Target: DUF3861 family protein from Flavobacteriales (the sequence may be one domain of it): MGKKSNKYKLSLELIELIRPDNSEYLPIVIEFDNHDNIFKIIERMKKRNRFKTEQQSVEFAIGLKLFSEVMLKNKDNPLFE

Starting design, an antibody Fv, with VH and VL each numbered sequentially from 1: VH: EVQLEQSGAELMKPGASVKISCKATGYGLNANFMEWIKQRPGHSLEWIGEIITLVGLGYYNEKVKGKVTFTADASSNTAYMQLSSLTSEDSAVYYCAREDTDNEYWGQGTTLTVSS VL: DIELTQSPATLSVTPGDSVSLSCRASQSDGDWYHWYQQKSHESPRLLIKYASTRMSGIPSRFSGSGSGTDFTLSINSVETEDFGVYFCQQLQSGTVTFGGGTKLDIK

Here is the predicted structure of the unmutated complex.
Amino acid sequence: MGKKSNKYKLSLELIELIRPDNSEYLPIVIEFDNHDNIFKIIERMKKRNRFKTEQQSVEFAIGLKLFSEVMLKNKDNPLFE
Amino acid sequence: EVQLEQSGAELMKPGASVKISCKATGYGLNANFMEWIKQRPGHSLEWIGEIITLVGLGYYNEKVKGKVTFTADASSNTAYMQLSSLTSEDSAVYYCAREDTDNEYWGQGTTLTVSS
Amino acid sequence: DIELTQSPATLSVTPGDSVSLSCRASQSDGDWYHWYQQKSHESPRLLIKYASTRMSGIPSRFSGSGSGTDFTLSINSVETEDFGVYFCQQLQSGTVTFGGGTKLDIK
């Protein structure tokens, strides 16, 4: 077996548009790997209590882990200078 | 498997500035917190603050406001702590530490001596 | 802000003795308490997290207990390798605080 990492699934579903249109937007589901236990990172971010709401701590932690993994796998991309 | 290697000992004069490095090997400086801790000889551990290394977001103990600045360089997996306007009260061993979900890793410490 | 008071400051014992080290917080903020061991010229080592969870590789003679404001590190049958300084730590909303330490000395 190769190097181990945690496996995650994330889904994004549209609930409401500010300006409805005739398009149907199916949920986007992604699967990704991360070496960290993201749920423990979320709990640590909540404990830090740096944001207006607990949900913002969750949003920040998830976004940070997604962004960081893409950045690390694409270090040569000029976008990440 | 993560190892934290700190820069070597520093001998500094009052009023100067110094930058201590902490390089991670075995795993990158991704979104985890990097903690910085001070220990004067014969004294307890003092938390200086932390940095979320990927975004450079630092959080500082109020007692070190204006004294300390955290930075990080993701390309070299290195976090930095800069101390300014050094005084003899800054003479101490400084540690970096990183917590992941199952373990906590500490650097070997960097001794700073401030003497006139 | 929260202060952590460790007692006793120094504890002299003979190998084989069982001991308890106290950490008292000035106010309660859950169970985000950790215990560290630091031997001479070494970095601290995390022994117990969240008041009672022993870290992997830490001998079973170490245990943590307590709640509210009173926390205890117990060492059952002290061995010669256990001498050193023990620190408790609390993470409270945005800050980290360490106790003053308890030195465990050979009698």

All structures and rankings here are computed rather than measured, so real binding could turn out differently.

## Round 1: VH Y59S + VH T101S

With Y59S and T101S both in VH, predicted binding was essentially unchanged, and the starting design stayed the parent. VH Y59 had lain against target R50; S59 replaced that contact with a side-chain H-bond to the same arginine. VH T101 had only grazed target N37 and K40, whereas the S101 side chain H-bonded to the backbone of H35 and rested on N37. Elsewhere, VH N30 gained contact with L72, while VH E35 lost its salt bridge with R48 and VL L91 its contact there. Serine is smaller than either original residue but can still H-bond, which may be why the gains and losses roughly balanced.

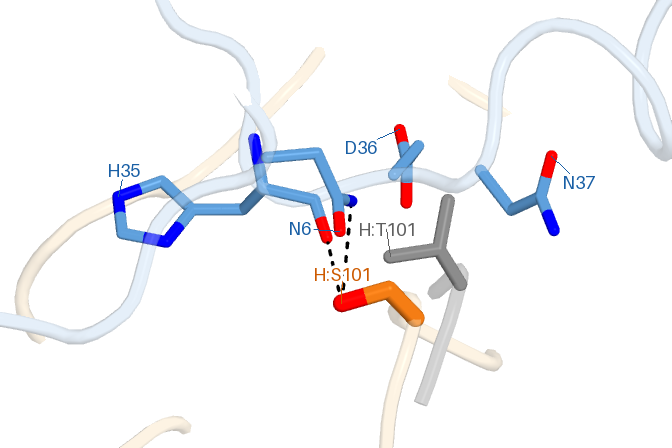
VH T101S near target N6, H35, D36 and N37, with the old side chain in gray, the new one in orange, the target's residues in blue, and the old binder laid onto the new pose. In every panel, a dashed line is a polar contact in that particular model; only those that persist from model to model count as bonds in the text.

## Round 2: VH V55M + VL Q92D + VL G94Q

One VH mutation, V55M, joined two in VL, Q92D and G94Q. The variant ranked level with the parent, which was kept. VH M55 lay against target L64, where V55 had only skimmed F60 and L64. At VL 92, both glutamine and aspartate touched K47 lightly. VL G94 had offered a backbone H-bond to R50; Q94 merely brushed that residue, and VL L91 lost its contact with R48. The extra greasy contact from methionine may have offset what was lost in VL, though the three changes can't be separated.

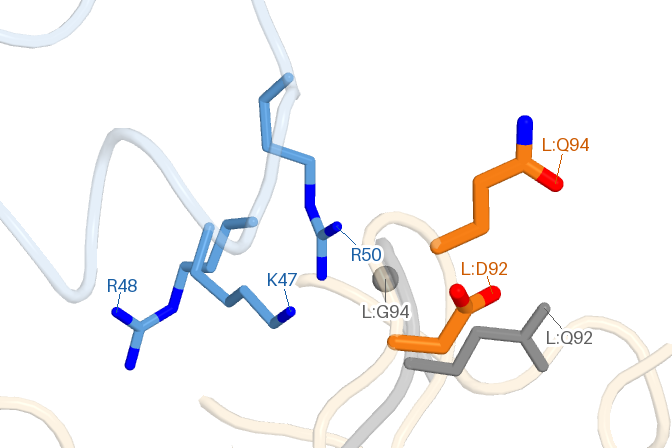
VL Q92D and G94Q near target K47, R48 and R50.

## Round 3: VH F33V + VH E50Q + VH L57F

F33V, E50Q and L57F were made together in VH, and the variant underperformed the parent in silico. The parent was retained. In it, VH F33 sat against target R44, M45 and R48, E50 held a salt bridge with R48, and L57 lightly touched F60. The variant's modelled complex was too uncertain for its new contacts to be read. A likely contributor is E50Q, since glutamine is close to glutamate in size but has no negative charge to set against an arginine. The other two mutations may have contributed as well.

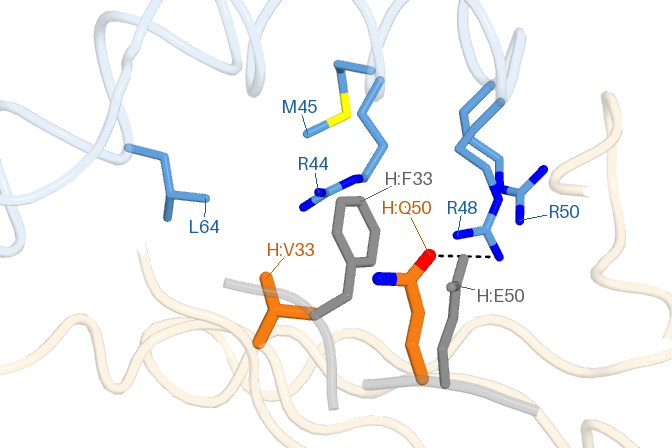
VH F33V and E50Q near target R44, M45, R48, R50 and L64.

## Round 4: VH F33K + VH E35N + VL S93T

This round combined F33K and E35N in VH with S93T in VL. The modelled interaction got weaker, so the parent carried over. Before the change, VH F33 rested on target R44, M45 and R48, E35 made salt bridges with both arginines, and VL S93 was in light contact with K47, R48, N49 and R50. Again, no reliable placement emerged for the new side chains. Charge offers a plausible reason: F33K adds a positive group beside two arginines, while E35N takes away a negative one. The round doesn't show how much each mutation mattered.

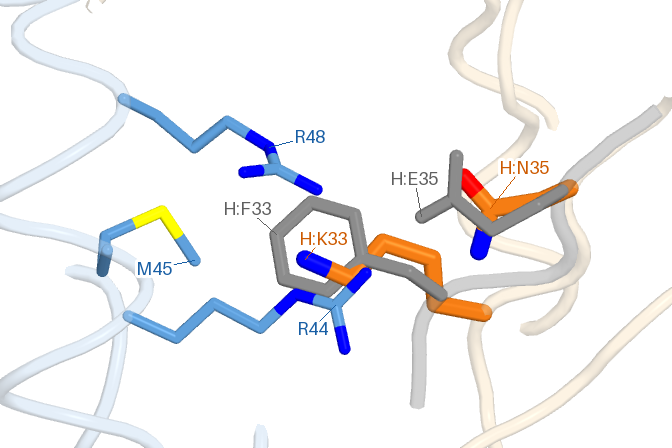
VH F33K and E35N near target R44, M45 and R48, with the variant laid onto the earlier design's pose.

## Round 5: VH E50D + VH L54F + VH Y59N

Three VH mutations, E50D, L54F and Y59N, left the ranking about where it was, and the parent did not change. D50 formed salt bridges with target R48 and R50, where E50 had paired with R48. F54 covered the same F67, S68 and M71 surface as L54, and N59 still lay against R50, as Y59 had. The one recorded loss was the salt bridge between VL D29 and K47. Each replacement kept the broad character of its contact, acid to arginine or greasy to greasy, which probably explains the steady result.

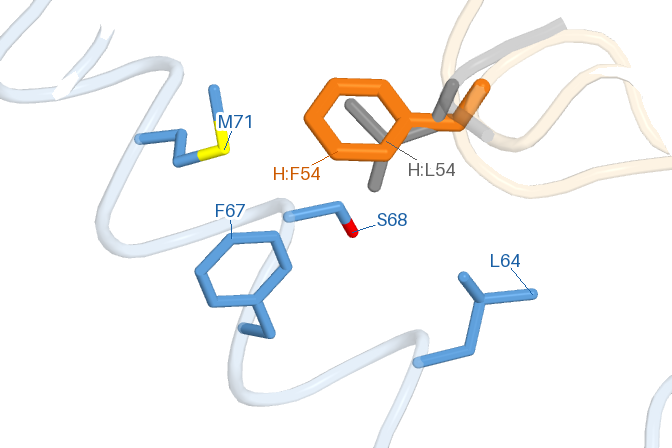
VH L54F near target L64, F67, S68 and M71.

## Round 6: VH Y27H + VH F33Y

Y27H and F33Y, both in VH, made no real difference to the ranking. The parent stood. VH Y27 had been in contact with target H35, but H27 held no steady contact. VH F33 had covered R44, M45 and R48, while Y33 kept only a light touch on R48. VL L91 also came away from R48. The contacts don't explain why so much could be lost at no predicted cost, although they suggest that the large ring at VH 33 was contributing little.

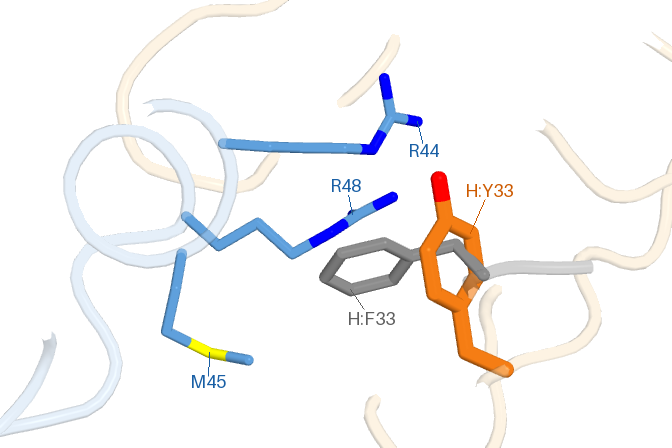
VH F33Y near target R44, M45 and R48.

## Round 7: VH I52S + VL S93L + VL G94I

I52S in VH was paired with S93L and G94I in VL. This variant ranked lower than the parent, which was kept. VH I52 had been seated against target F60 and L64. VL S93 had been in loose contact with K47 through R50, and VL G94 had made a backbone H-bond to R50. The model did not settle on a trustworthy arrangement for the variant. Polarity may be at fault on both sides, with a small polar serine facing greasy residues and two greasy side chains facing a basic stretch, but the round can't say which mattered more.

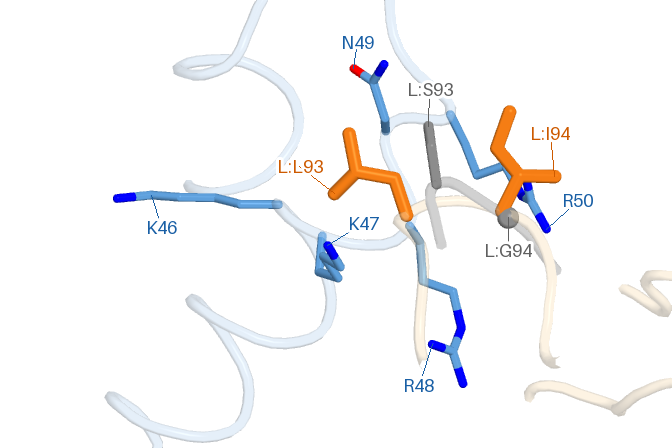
VL S93L and G94I near target K46, K47, R48, N49 and R50, with the variant laid onto the earlier design's pose.

## Round 8: VH Y27H + VH F33M

Y27H appeared again in VH, this time with F33M, and predicted binding held level. The parent remained in place. H27 once more lacked the contact with target H35 that Y27 had made. M33 stayed against M45 and R48 but gave up R44, and the backbone of VL D29 gained an H-bond to K47. Methionine is flexible and greasy, so it could plausibly stand in for much of what phenylalanine did here.

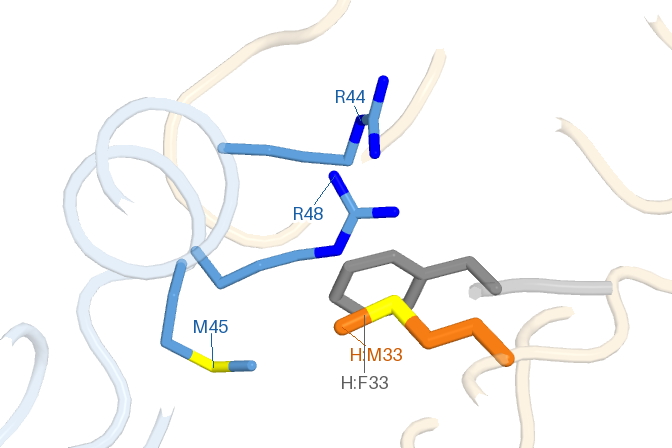
VH F33M near target R44, M45 and R48.

## Round 9: VL L91T + VL G94S

L91T and G94S, both in VL, outperformed the parent in silico, and this design became the new parent. VL L91 had lain against target K47 and R48; T91 touched them only lightly. At position 94, glycine's backbone H-bond to R50 gave way to a backbone-to-backbone H-bond between S94 and K47, plus contact with R48. There were losses too: VH F33 left R48, and VL D29 lost its salt bridge with K47. Small polar side chains may suit this basic stretch better than leucine does, but the two mutations were not tested apart.

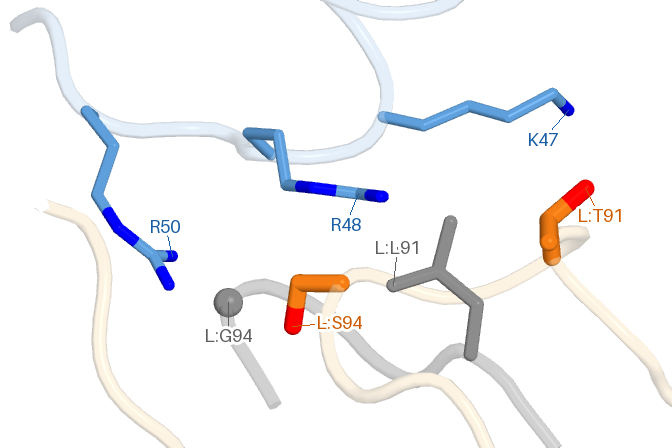
VL L91T and G94S near target K47, R48 and R50.

## Round 10: VH L29D + VH E104F + VL Q92G

L29D and E104F in VH came with Q92G in VL. The variant ranked higher than its parent and replaced it. VH L29 had made no steady contact, whereas D29 formed a salt bridge with target K65, H-bonded to S68 and lay against H35 and L72, despite sitting near the like charges of D36 and E69. VH 104 touched nothing before or after, and VL 92 stayed in light contact with K47. VH A31 gained L64 and the VL D29 backbone gained an H-bond to K47, while VH E35 and E50 lost salt bridges with R44. The pairing of D29 with a lysine may have helped, though the gain belongs to the set of three.

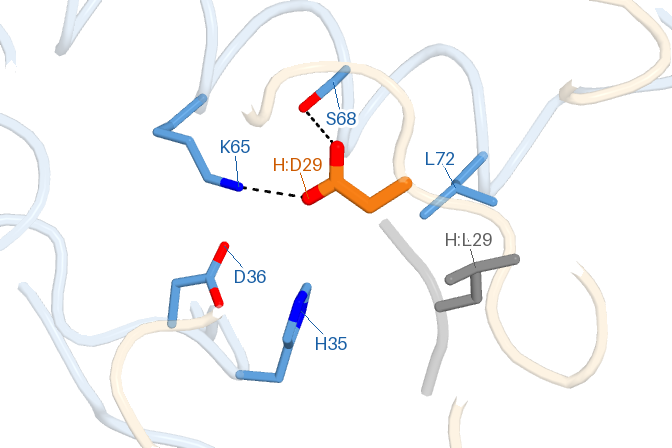
VH L29D near target H35, D36, K65, S68 and L72, with the old binder laid onto the new pose.

## Round 11: VH G28N + VH A31P + VL D29F

With G28N and A31P in VH and D29F in VL, predicted binding was weaker, and the round 10 design stayed the parent. VH G28 had brushed target L72; N28 brushed H35 instead. VH A31 had rested on L64, while P31 moved to S68 and L72. In VL, D29 had made a backbone H-bond to K47, and F29 had no steady contact. VH D29, though not mutated, lost its salt bridge with K65 and its contact with H35. Removing an acid from beside a lysine in VL may have hurt, but no single mutation can be blamed.

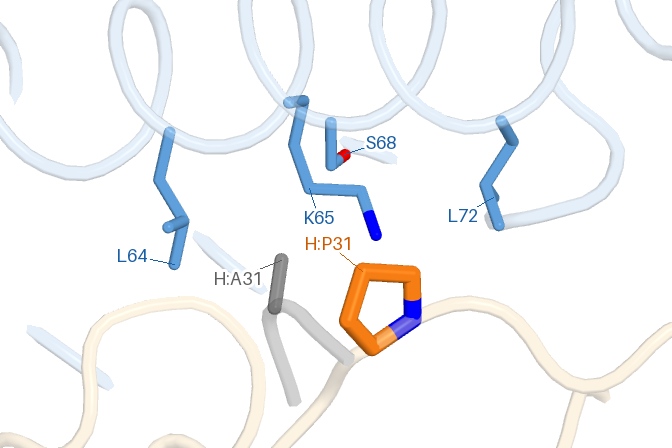
VH A31P near target L64, K65, S68 and L72.

## Round 12: VH F33P

F33P in VH was the only mutation, and the modelled interaction got stronger. The variant became the parent. F33 had lain across target R44, M45 and R48, but P33 only grazed R44. Its neighbours made up the difference: VH Y27 reached L72, N32 H-bonded to R44, and V55 came into contact with L64, while L54 lost M71. The smaller proline may have made room for these residues to engage. Because it was tested alone, the predicted gain belongs to F33P.

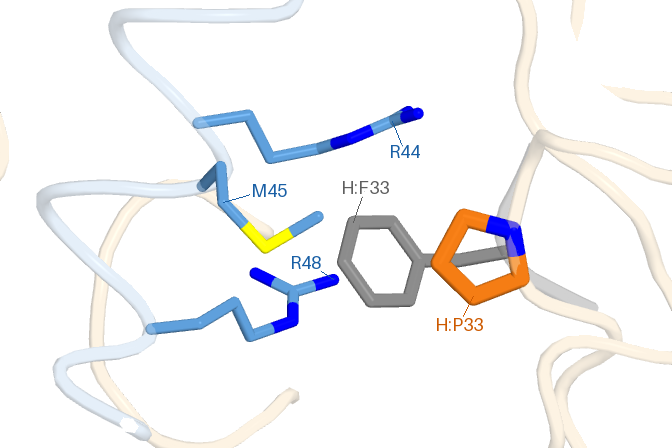
VH F33P near target R44, M45 and R48.

## Round 13: VH D29F

Changing D29 to phenylalanine in VH left the ranking practically level, and the parent was kept. D29 had a salt bridge with target K65, an H-bond to S68 and contact with L72, and it also sat close to the like charge of D36. F29 had no steady contact. Nearby, the backbone of VH A31 gained an H-bond to K65, I52 gained F60 and L54 gained M71, against losses that included the E35 salt bridge with R48. Losing the unfavourable closeness to D36 may have partly paid for the lost salt bridge. Either way, aspartate was not essential here in the predictions.

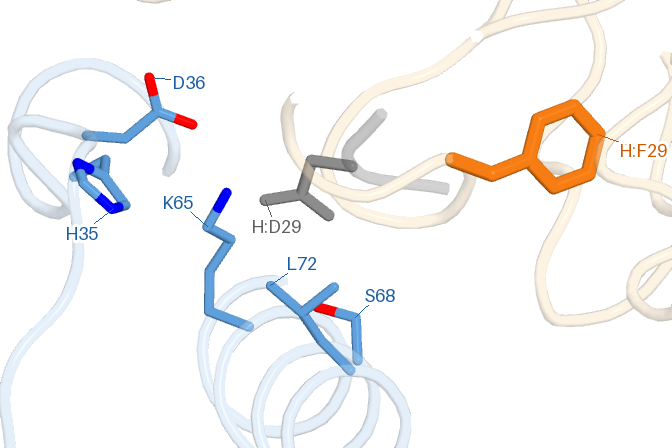
VH D29F near target H35, D36, K65, S68 and L72.

## Round 14: VH T101V

T101V, a lone VH mutation, underperformed in silico, so the parent was retained. The T101 side chain had H-bonded to target D36 and to the backbone of N37, its own backbone had H-bonded to D36, and it had lain against D36, N37 and I41. V101 kept contact with N37 and I41 and added K40, but all those H-bonds were gone. Also lost were the VH Y27 H-bond to E69 and the VL D31 salt bridge with K40. Valine is close to threonine in size but lacks the hydroxyl, so the missing side-chain H-bonds are the likeliest reason.

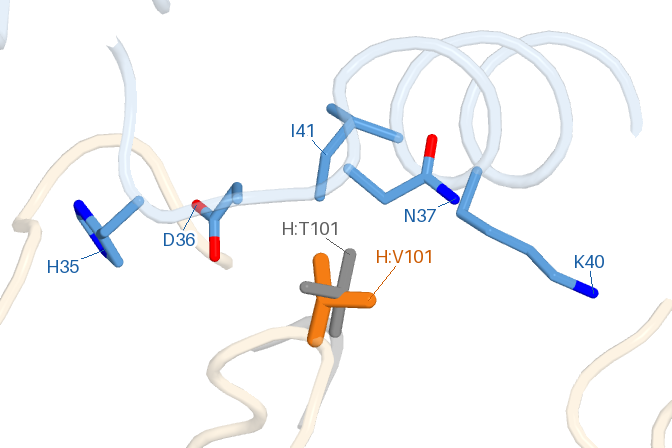
VH T101V near target H35, D36, N37, K40 and I41.

## Round 15: VH G56N + VH T101V + VL G30D

T101V returned in VH alongside G56N, with G30D in VL. The variant ranked far lower than the parent, which stayed in place. V101 lay against target H35 and kept a backbone H-bond to D36, but again had no side-chain H-bond. N56 touched nothing, as G56 had. VL D30 gained a salt bridge with K47, yet VH N32 lost its H-bond to R44, E35 its salt bridge with R48, and E50 its contact with R48. T101V had already lowered the ranking alone, so it probably accounts for part of the drop; the contacts don't show how the rest divides.

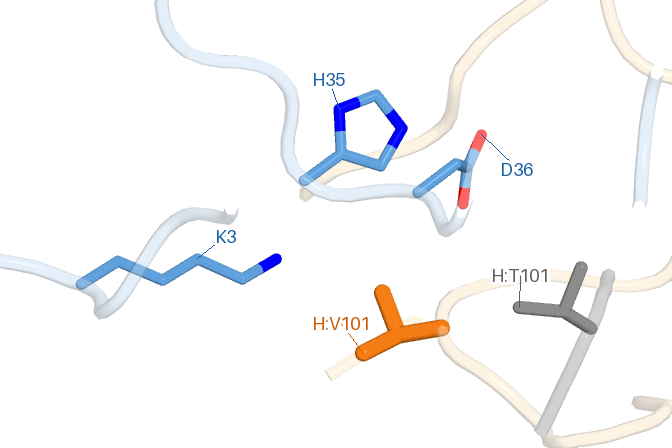
VH T101V near target K3, H35 and D36, with the old binder laid onto the new pose.

## Round 16: VH N30T + VH P33L + VH L54F

N30T, P33L and L54F were combined in VH, and the modelled interaction became much weaker. The parent was kept. L33 lay against target R44, where P33 had only grazed it. F54 held F67 and S68 and added M71 and L72, but gave up L64. T30 made only light contacts, as N30 had. Meanwhile VH Y27 lost both its H-bond to E69 and its contact with L72, and D29 lost its H-bond to S68. Restoring a bulkier greasy residue at 33 may have disturbed these neighbours, though the three mutations can't be told apart.

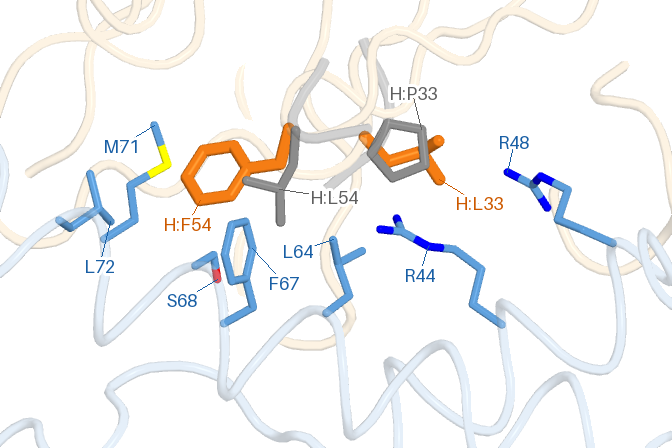
VH P33L and L54F near target R44, R48, L64, F67, S68, M71 and L72.

## Final design

The best design overall was the round 12 variant, carrying L29D + F33P + E104F in VH and L91T + Q92G + G94S in VL. It ranked far higher than the starting design, and its predicted interface was confident.

Final design, VH and VL: VH: EVQLEQSGAELMKPGASVKISCKATGYGDNANPMEWIKQRPGHSLEWIGEIITLVGLGYYNEKVKGKVTFTADASSNTAYMQLSSLTSEDSAVYYCAREDTDNFYWGQGTTLTVSS VL: DIELTQSPATLSVTPGDSVSLSCRASQSDGDWYHWYQQKSHESPRLLIKYASTRMSGIPSRFSGSGSGTDFTLSINSVETEDFGVYFCQQTGSSTVTFGGGTKLDIK

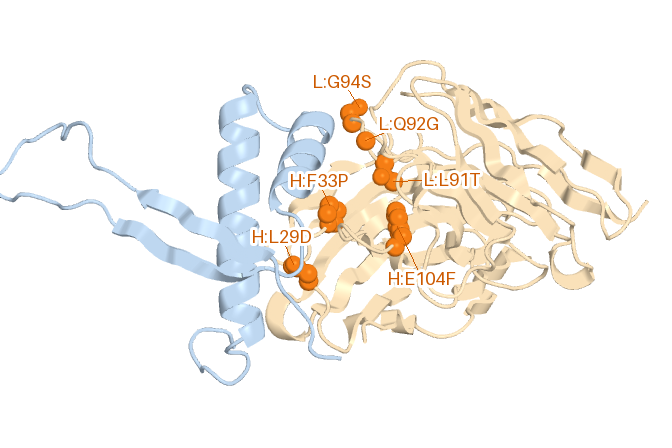
The whole final complex, with the target in pale blue, the binder in pale orange, and the side chains that differ from the start as orange spheres.

## What this target wants from a binder

The predictions favor acids facing the target's basic residues. In the final model, VH E35, E50 and E99 pair with R44, R48 and R50, and VL D31 pairs with K40. Aspartate was tolerated at VH 50, while the sets that neutralised VH 35 or 50 ranked lower, though always with other mutations present. E99 was never varied.

Beside this charged area, VH I52, L54 and V55 meet a greasy surface around L64 and F67. Greasy side chains look suitable there. Phenylalanine at 54 gave mixed results in mixed company, and serine at 52 appeared only in a lower-ranked set.

VH 101 calls for a small side chain with a hydroxyl. Serine held level in a pair, but valine ranked lower alone and much lower in a set. At VH 33, proline is the clearest single improvement. Tyrosine and methionine were neutral in pairs, whereas lysine, valine and leucine appeared only in sets that fell. VH 29 accepted both aspartate and phenylalanine.

In VL, small polar residues at 91 and 94 are favored as a pair, near K47 and R48. What to avoid, on these predictions, is added positive charge beside the arginines, loss of the hydroxyl at VH 101 and, more tentatively, bulky greasy side chains at VL 93 and 94.